# Designing a minibinder against LSm1

The target is the U6 snRNA-associated Sm-like protein LSm1 from Bos taurus.

Target sequence: MNYMPGTASLIEDIDKKHLVLLRDGRTLIGFLRSIDQFANLVLHQTVERIHVGKKYGDIPRGIFVVRGENVVLLGEIDLEKESDTPLQQVSIEEILEEQRVEQQTKLEAEKLKVQALKDRGLSIPRADTLEEY

Starting binder sequence: SKNSFHMRVKLMSQEEIKDPDFRQILLDIAALMNKIFDIMQSDPKKGLRLLKKLLKAVKKLRLKDPDNQELAMDFAQAIEIMVHIVEEKLANQ

Predicted structure:
């Protein structure tokens, strides 16, 4: 049961900025305004952040509602918008083109890897190196 | 000597990750991130170094299930964004 507190006695209820990883791979950054019993989220001042290599771009989304089943990672971050960064911020058009090129490259590499495995009739075991850190 | 970083992560919708070994890997990564964030509160440069090491380890994951591999790489990208956030805060101190 959700309700708003009365306006006569306000607690400093400033929601912190959050990073949200969605099941489809999108990453959102915004201010969490509500979370319900099903982990549905309402975010304000939301951007979708796209990283390609050392570049990133932000797509403004404004008020964004996320279904709880689509949330993979919820990260509270103490973020101020500091624009001086070693990462290069680029236009939305440029970042979407970089993303398209990267996706095409990954698709071609995966086709080659699948063909090589089929040609040899083998399955290559994966390596897990979590202890390297 | 300003505020420490107040960063935390939680793996959500764990039941949607049906491979229990992969789910445990993601849970372990999230737990390590939170331990690193605890260190970062008192030693931000050490915390950043450790977060970068974790990022490198996650990027090296090679899983047979392509959906699990894709999610692991999306996790790595989320960690990379958090590395960037910490780098920005340190550069401005």
């Amino acid at each position: 049961m959700n309700y708003m507190p009365g306006t006569a006695s306000l607690i400093e209820d400033i929601d912190k900025k959050h990073l949200v990883l969605l099941r489809d791979g999108r990453t959102l950054i915004g201010f969490l305004r509500s979370i319900d019993q099903f982990a549905n989220l309402v975010l304000h001042q939301t951007v979708e952040r796209i990283h390609v290599g050392k570049k990133y771009g932000d797509i403004p989304r404004g008020i964004f509602v996320v279904r709880g089943e689509n949330v993979v990672l919820l990260g509270e971050i103490d973020l101020e918008k500091e624009s001086d960064t070693p990462l290069q911020q680029v236009s939305i058009e440029e970042i979407l083109e970089e993303q398209r090129v990267e996706q095409q490259t990954k698709l071609e590499a995966e086709k080659l890897k699948v063909q090589a495995l089929k040609d040899r009739g083998l399955s290559i075991p994966r390596a897990d190196t979590l202890e390297e850190y | 000597s300003k505020n420490s970083f107040h960063m935390r992560v939680k793996l959500m919708s764990q039941e949607e990750i049906k491979d229990p070994d992969f789910r445990q890997i993601l849970l372990d990564i999230a737990a390590l991130m939170n331990k690193i964030f605890d260190i970062m509160q008192s030693d931000p440069k050490k915390g950043l170094r450790l977060l970068k090491k974790l990022l490198k380890a996650v990027k090296k994951l090679r899983l047979k299930d392509p959906d699990n591999q894709e999610l692991a790489m999306d996790f790595a990208q989320a960690i990379e964004i958090m590395v960037h956030i910490v780098e920005e805060k340190l550069a401005n101190q």

All structures here are computed, and every effect on binding is a prediction that has not been tested by experiment.

## Design 1

Replacing S with N at position 13 and K with F at position 89 of the binder seems to help predicted binding greatly. In a binder loop, N13 keeps the serine's hydrogen bonds to the backbone of target G68 and V71 and adds contact with E69. In the binder's third helix, K89 only grazes target E80, whereas F89 lies against L79, E80 and K81. The ring plausibly suits the leucine and the carbon stems of its charged neighbors.

The binder also resettles, extending its strand's backbone pairing to target D78 and E80. Neither replacement can take the credit alone. Both are carried into the parent, the best design so far, on which further replacements are made.

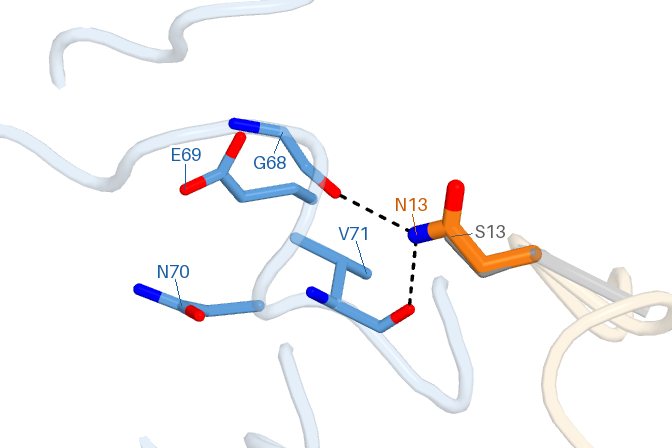
S to N at position 13 beside target G68 to V71, with the old side chain in gray, the new one in orange and target residues in blue. These views use one predicted model apiece and draw its polar contacts as dashes; the text goes by what most predictions agree on, which may be fewer bonds.

## Design 2

With K to Y at position 10 and L to Y at position 32, the binder is predicted to perform like the parent. On the strand, Y10 keeps the backbone pairing with target L74 and adds a hydrogen bond and packing with E76. In the first helix, Y32 loses the leucine's contact with target T105 and E108. Gain and loss may cancel, and neither replacement is kept.

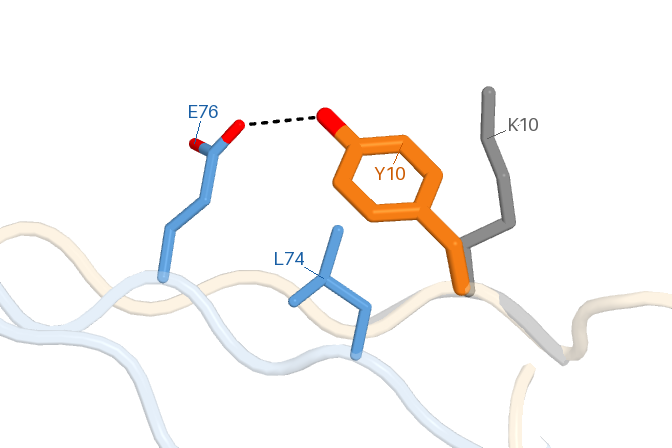
K to Y at position 10, with target L74 and E76.

## Design 3

With K to N at position 64 and Q to Y at position 77, the computed affinity stays about where it was. The loop residue at 64 gives up a faint contact with target D119. In the third helix, Y77 reaches target R49 as well as H51, which the glutamine already touches. The broader contact comes with no net benefit, so the parent stands.

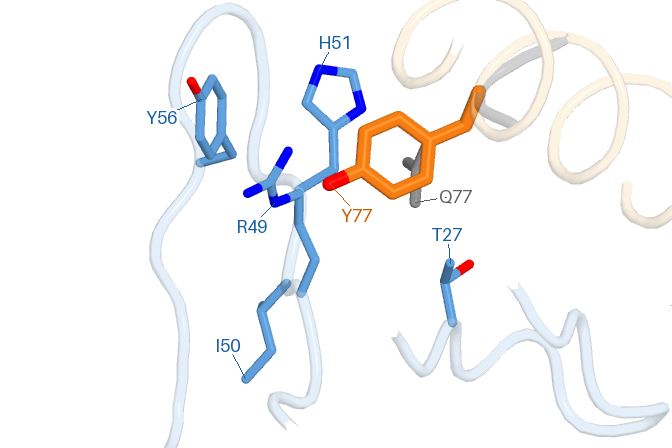
Q to Y at position 77, near target R49, H51 and Y56.

## Design 4

From what the model says, K to R at position 53 with Q to K at position 77 likely has little effect on binding. In the second helix, position 53 trades packing against target L130 for a light touch on K106, while K77 lets go of target H51. The binder's N-terminus picks up target P86 and Q88, which may compensate. The parent is unchanged.

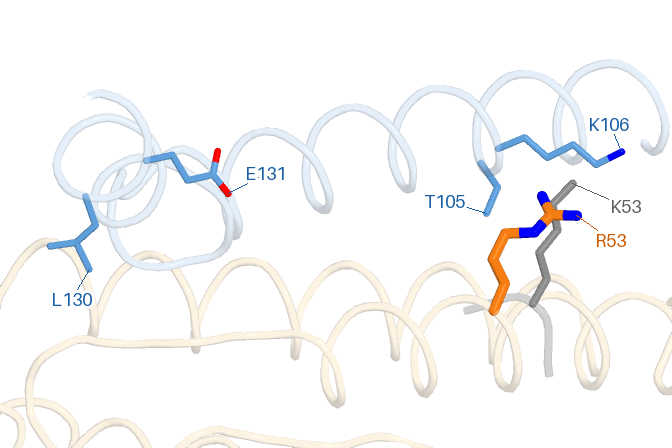
K to R at position 53, with target T105, K106, L130 and E131.

## Design 5

With D to N at position 74 applied, binding is expected to be maintained. Both side chains rest against target L21 and G25 from the third helix. They are similar in size and shape, which suggests that this contact does not need the negative charge. The parent retains D74.

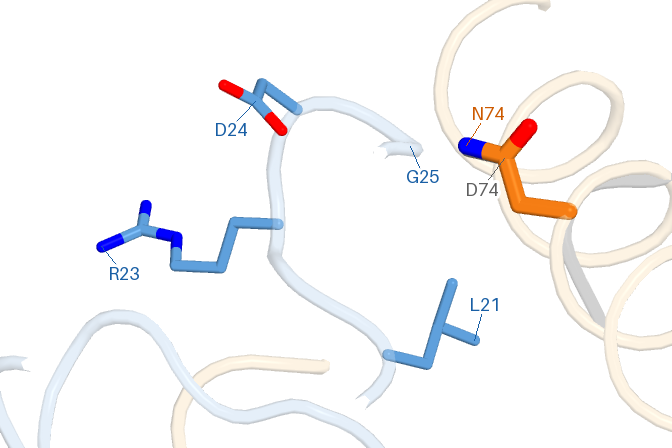
D to N at position 74, beside target L21, R23, D24 and G25.

## Design 6

The pair A to V at position 30 and F to I at position 75 seems to help predicted binding. In the first helix, V30 just reaches target L73, where alanine makes no lasting contact. In the third helix, F75 lies against target L21, V72 and L73, but I75 only brushes L21.

The contacts do not explain the gain, since direct packing decreases. The binder does move, so the redistributed hydrophobic bulk may let it sit better. Both replacements enter the parent, with their separate effects unknown.

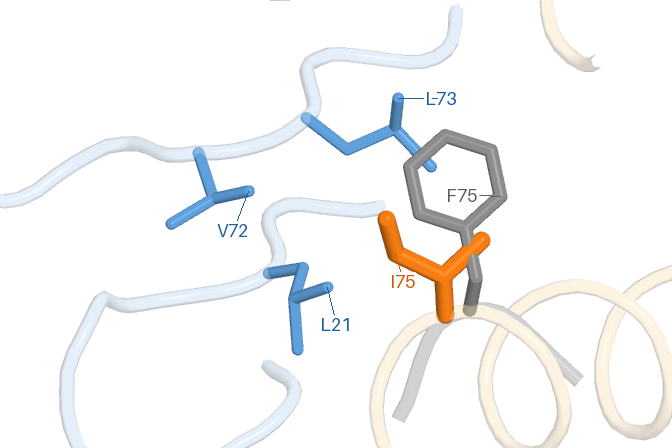
F to I at position 75, with target L21, V72 and L73.

## Design 7

Assessed with M to V at position 82 and N to W at position 92, the binder slightly underperforms the parent in the prediction. Both sites are in the third helix. The shorter V82 loses most of methionine's contact with target L19, while W92 turns a marginal contact with target K81 into packing and a backbone hydrogen bond. The loss at L19 may outweigh that gain, though the pair cannot be separated. Neither is kept.

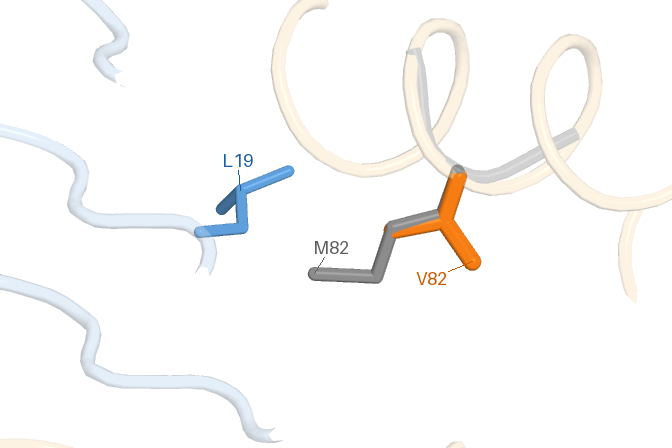
M to V at position 82, next to target L19.

## Design 8

With I to F at position 85, the predicted affinity probably falls. This third-helix residue still touches target I77 and now reaches I29 too. Elsewhere, binder V9 loses target L73 and binder F89 loses target E80. A rigid ring may be awkward to accommodate here, even among hydrophobic neighbors. The parent keeps I85.

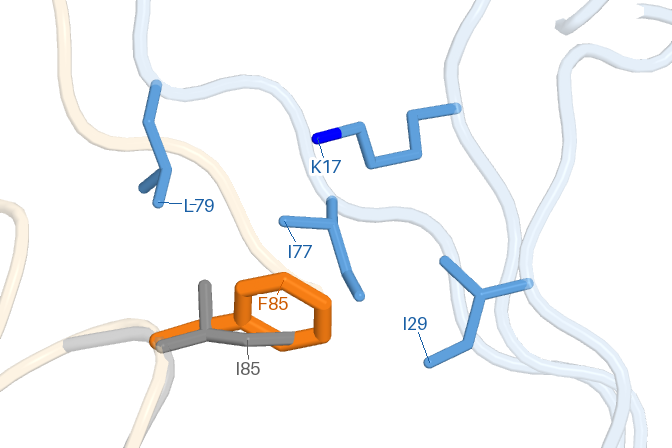
I to F at position 85, among target K17, I29, I77 and L79.

## Design 9

According to the model, I to M at position 85 likely leaves binding unchanged. Like phenylalanine, methionine touches both I29 and I77 of the target, but its flexible chain may fit more easily. Reaching I29 brings no net advantage with either side chain, and I85 stays.

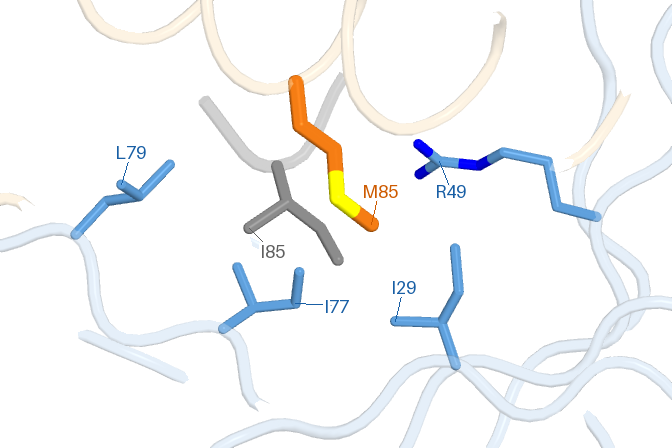
I to M at position 85, among target I29, R49, I77 and L79.

## Design 10

With Q to K at position 77 applied alone, modeled binding is about the same. Q77 lies against target H51 and hydrogen-bonds to its backbone, whereas K77 hardly reaches it. That bond appears dispensable, although new ones from binder S4 to target D78 and binder K10 to target T7 may cover the loss. The replacement is not kept.

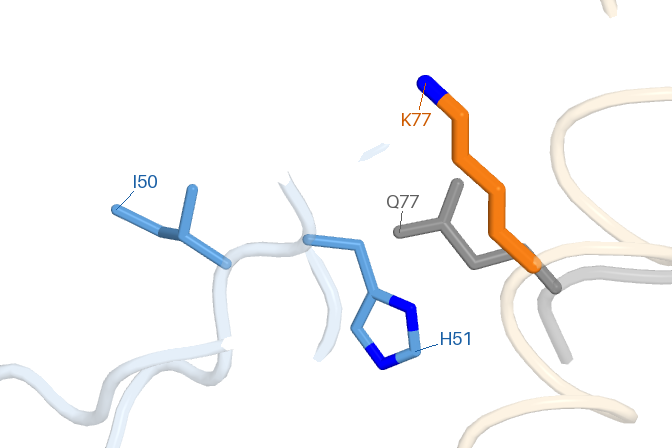
Q to K at position 77, with target I50 and H51.

## Design 11

Combining Q to K at position 77 with H to T at position 84 seems to do nothing to predicted binding. K77 again gives up target H51. About two turns along the same helix, position 84 exchanges a slight contact with target H51 for packing against Y56. This part of the interface appears to tolerate several arrangements, and the parent stands.

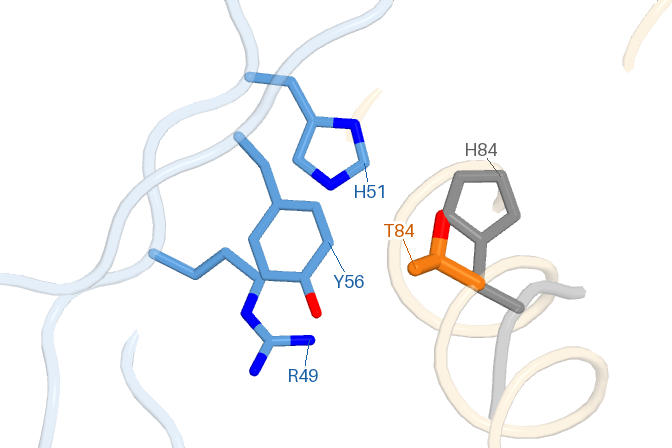
H to T at position 84, near target R49, H51 and Y56.

## Design 12

Carrying D to N at position 74 and Q to K at position 77, the binder is computed to perform like the parent. N74 preserves the contact with target L21 and G25. K77 leaves target H51 and ends up near target K106, another positive charge. Flexible lysines exposed to water may soften such repulsion. Neither replacement is carried forward.

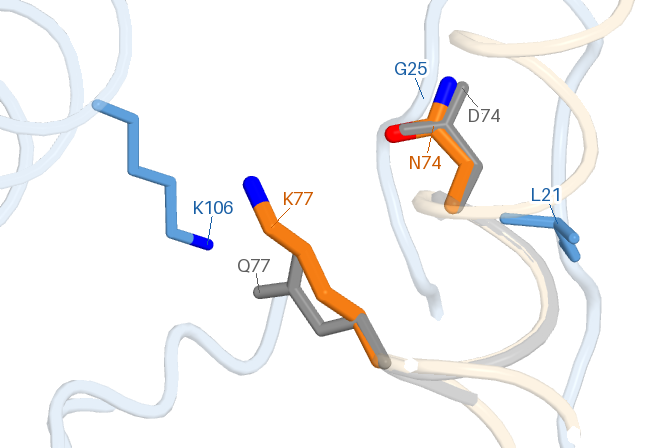
D to N at position 74 and Q to K at position 77, with target L21, G25 and K106.

## Design 13

With F to G at position 89, the predicted affinity falls. Glycine has no side chain, and the contacts with target L79, E80 and K81 disappear. The binder moves, and its S4 loses backbone pairing with target E80.

This single replacement shows that F89 matters in the model. The ring probably steadies the target segment that the binder's strand pairs with, and glycine may also weaken the helix. F89 stays.

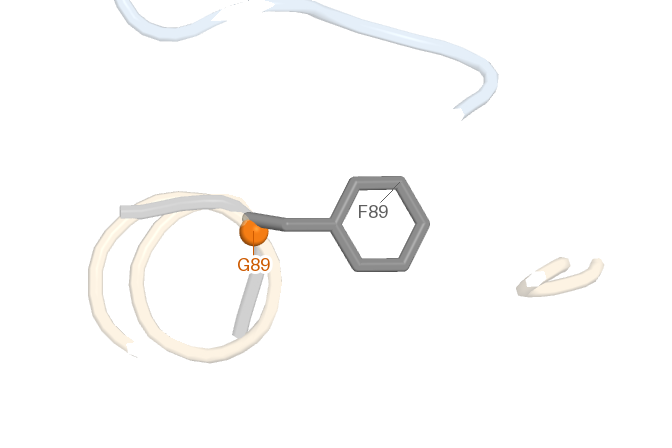
F to G at position 89, with no target residue near enough to be drawn.

## Design 14

The model suggests that K to Y at position 2 with H to K at position 6 likely has no effect on binding. Near the N-terminus, position 2 loses a salt bridge to target D84 and only skims E80 to E82. On the strand, K6 drops the histidine's side-chain contacts with target E76 and D78 but keeps the backbone pairing with D78, which may be the part that counts. The parent is unchanged.

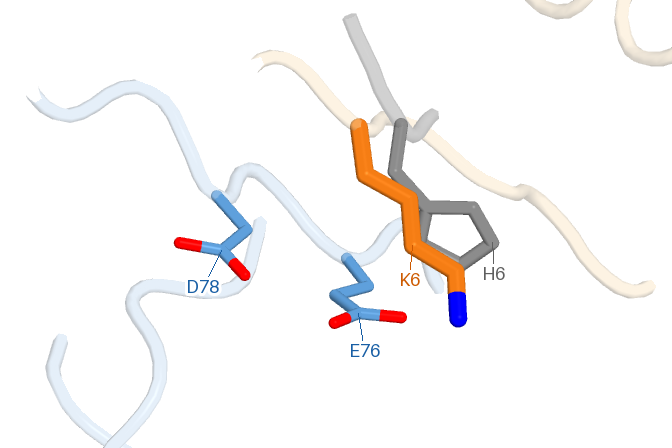
H to K at position 6, with target E76 and D78.

## Design 15

With F to I at position 5 applied, binding is predicted to be slightly enhanced. Either side chain rests against target L79 from the strand, and binder H6 and M7 lose some contacts, so the contacts offer no clear explanation. Isoleucine is β-branched and favors strand geometry, which may contribute. I5 joins the parent.

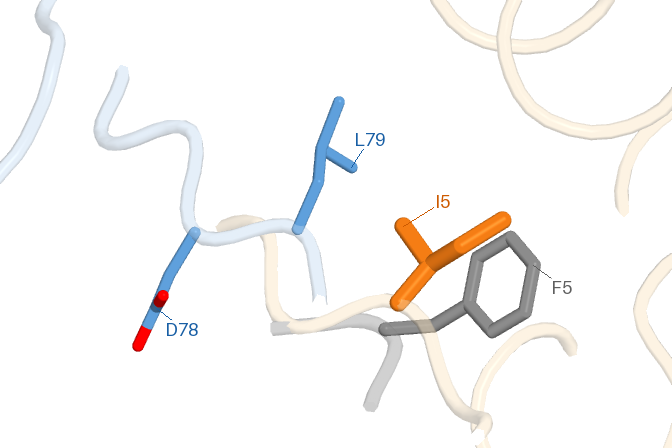
F to I at position 5, beside target D78 and L79.

## Design 16

The pair K to R at position 53 and E to Q at position 88 seems to make no difference to computed binding. K53 is barely engaged, but R53 forms a salt bridge with target E110 and hydrogen bonds to the backbone of E132 and Y133, while approaching the target's positive K113. In the third helix, Q88 swaps packing against target T85 and P86 for a hydrogen bond to Y56. Bonds to a presumably mobile chain end may be worth little, and neither replacement is kept.

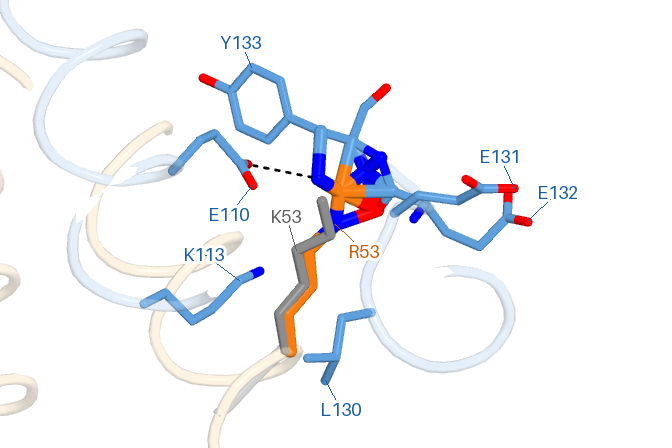
K to R at position 53, with target E110, K113 and L130 to Y133.

## Design 17

Assessed with S to Y at position 1 and D to Y at position 74, the modeled binder performs like the parent. Position 1 remains peripheral, grazing target L87 instead of E80. Y74 keeps target L21 and G25 and adds packing and a backbone hydrogen bond at target D24. Binder F89 slips off target E80 and K81, possibly offsetting the gain. The parent stands.

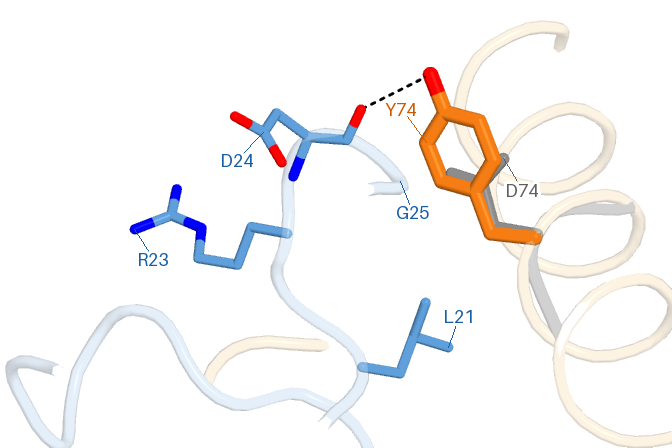
D to Y at position 74, beside target L21, R23, D24 and G25.

## Design 18

With N to R at position 3 and R to D at position 62, the expected affinity stays about level. Both are loop positions at the edge of the interface. N3 grazes target E80, and R3 only loosely approaches E80 to E82, while D62 loses a faint contact with target L122. Charge probably matters little at such weakly engaged sites, and neither replacement is adopted.

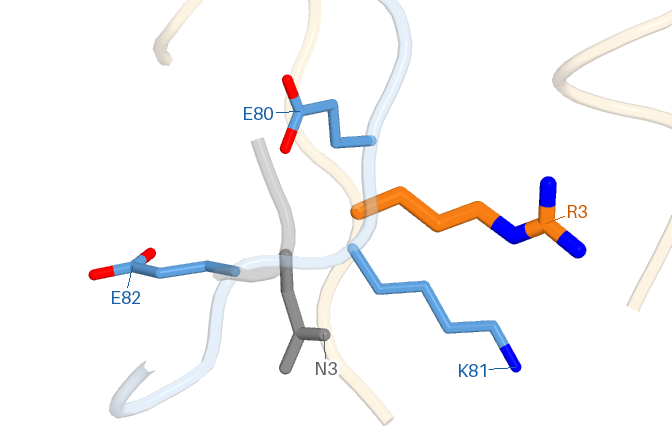
N to R at position 3, near target E80, K81 and E82.

## The best design and what LSm1 wants from a binder

Design 15 is the best overall, with a confidently modeled interface and far better predicted binding than the start. It carries F to I at position 5, S to N at position 13, A to V at position 30, F to I at position 75 and K to F at position 89.

Final sequence: SKNSIHMRVKLMNQEEIKDPDFRQILLDIVALMNKIFDIMQSDPKKGLRLLKKLLKAVKKLRLKDPDNQELAMDIAQAIEIMVHIVEEFLANQ

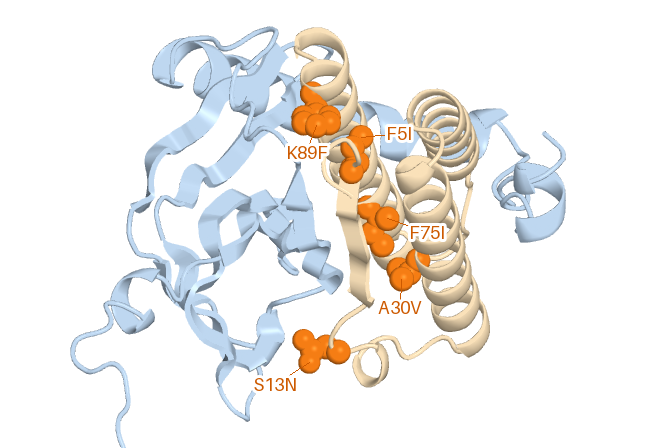
The final complex, with the target in pale blue, the binder in pale orange and side chains that differ from the start as orange spheres.

The predictions favor a binder strand that pairs with the target's strand, with binder H6, R8, K10 and M12 bonding backbone to backbone with target D78, E76, L74 and V72. Hydrophobic side chains at binder positions 5, 7, 9, 11 and 12 cover the target between V71 and L79, and isoleucine is slightly preferred to phenylalanine at 5. A small polar residue at 13 bonds to the backbone of target G68 and V71.

The third helix supplies the other main surface. Binder L71 meets target V72, binder I81 and M82 cover target L19, and binder I85 meets target I77. The clearest preference is for a large hydrophobic side chain at 89, where phenylalanine lies against target L79 to K81. Binder V30 and I75 are favored as a pair.

Binder positions 53, 74 and 77 accept varied side chains, and extra polar contacts there bring no predicted gain. The predictions advise against stripping the side chain from 89, probably against an aromatic ring at 85, and mildly against combining valine at 82 with tryptophan at 92.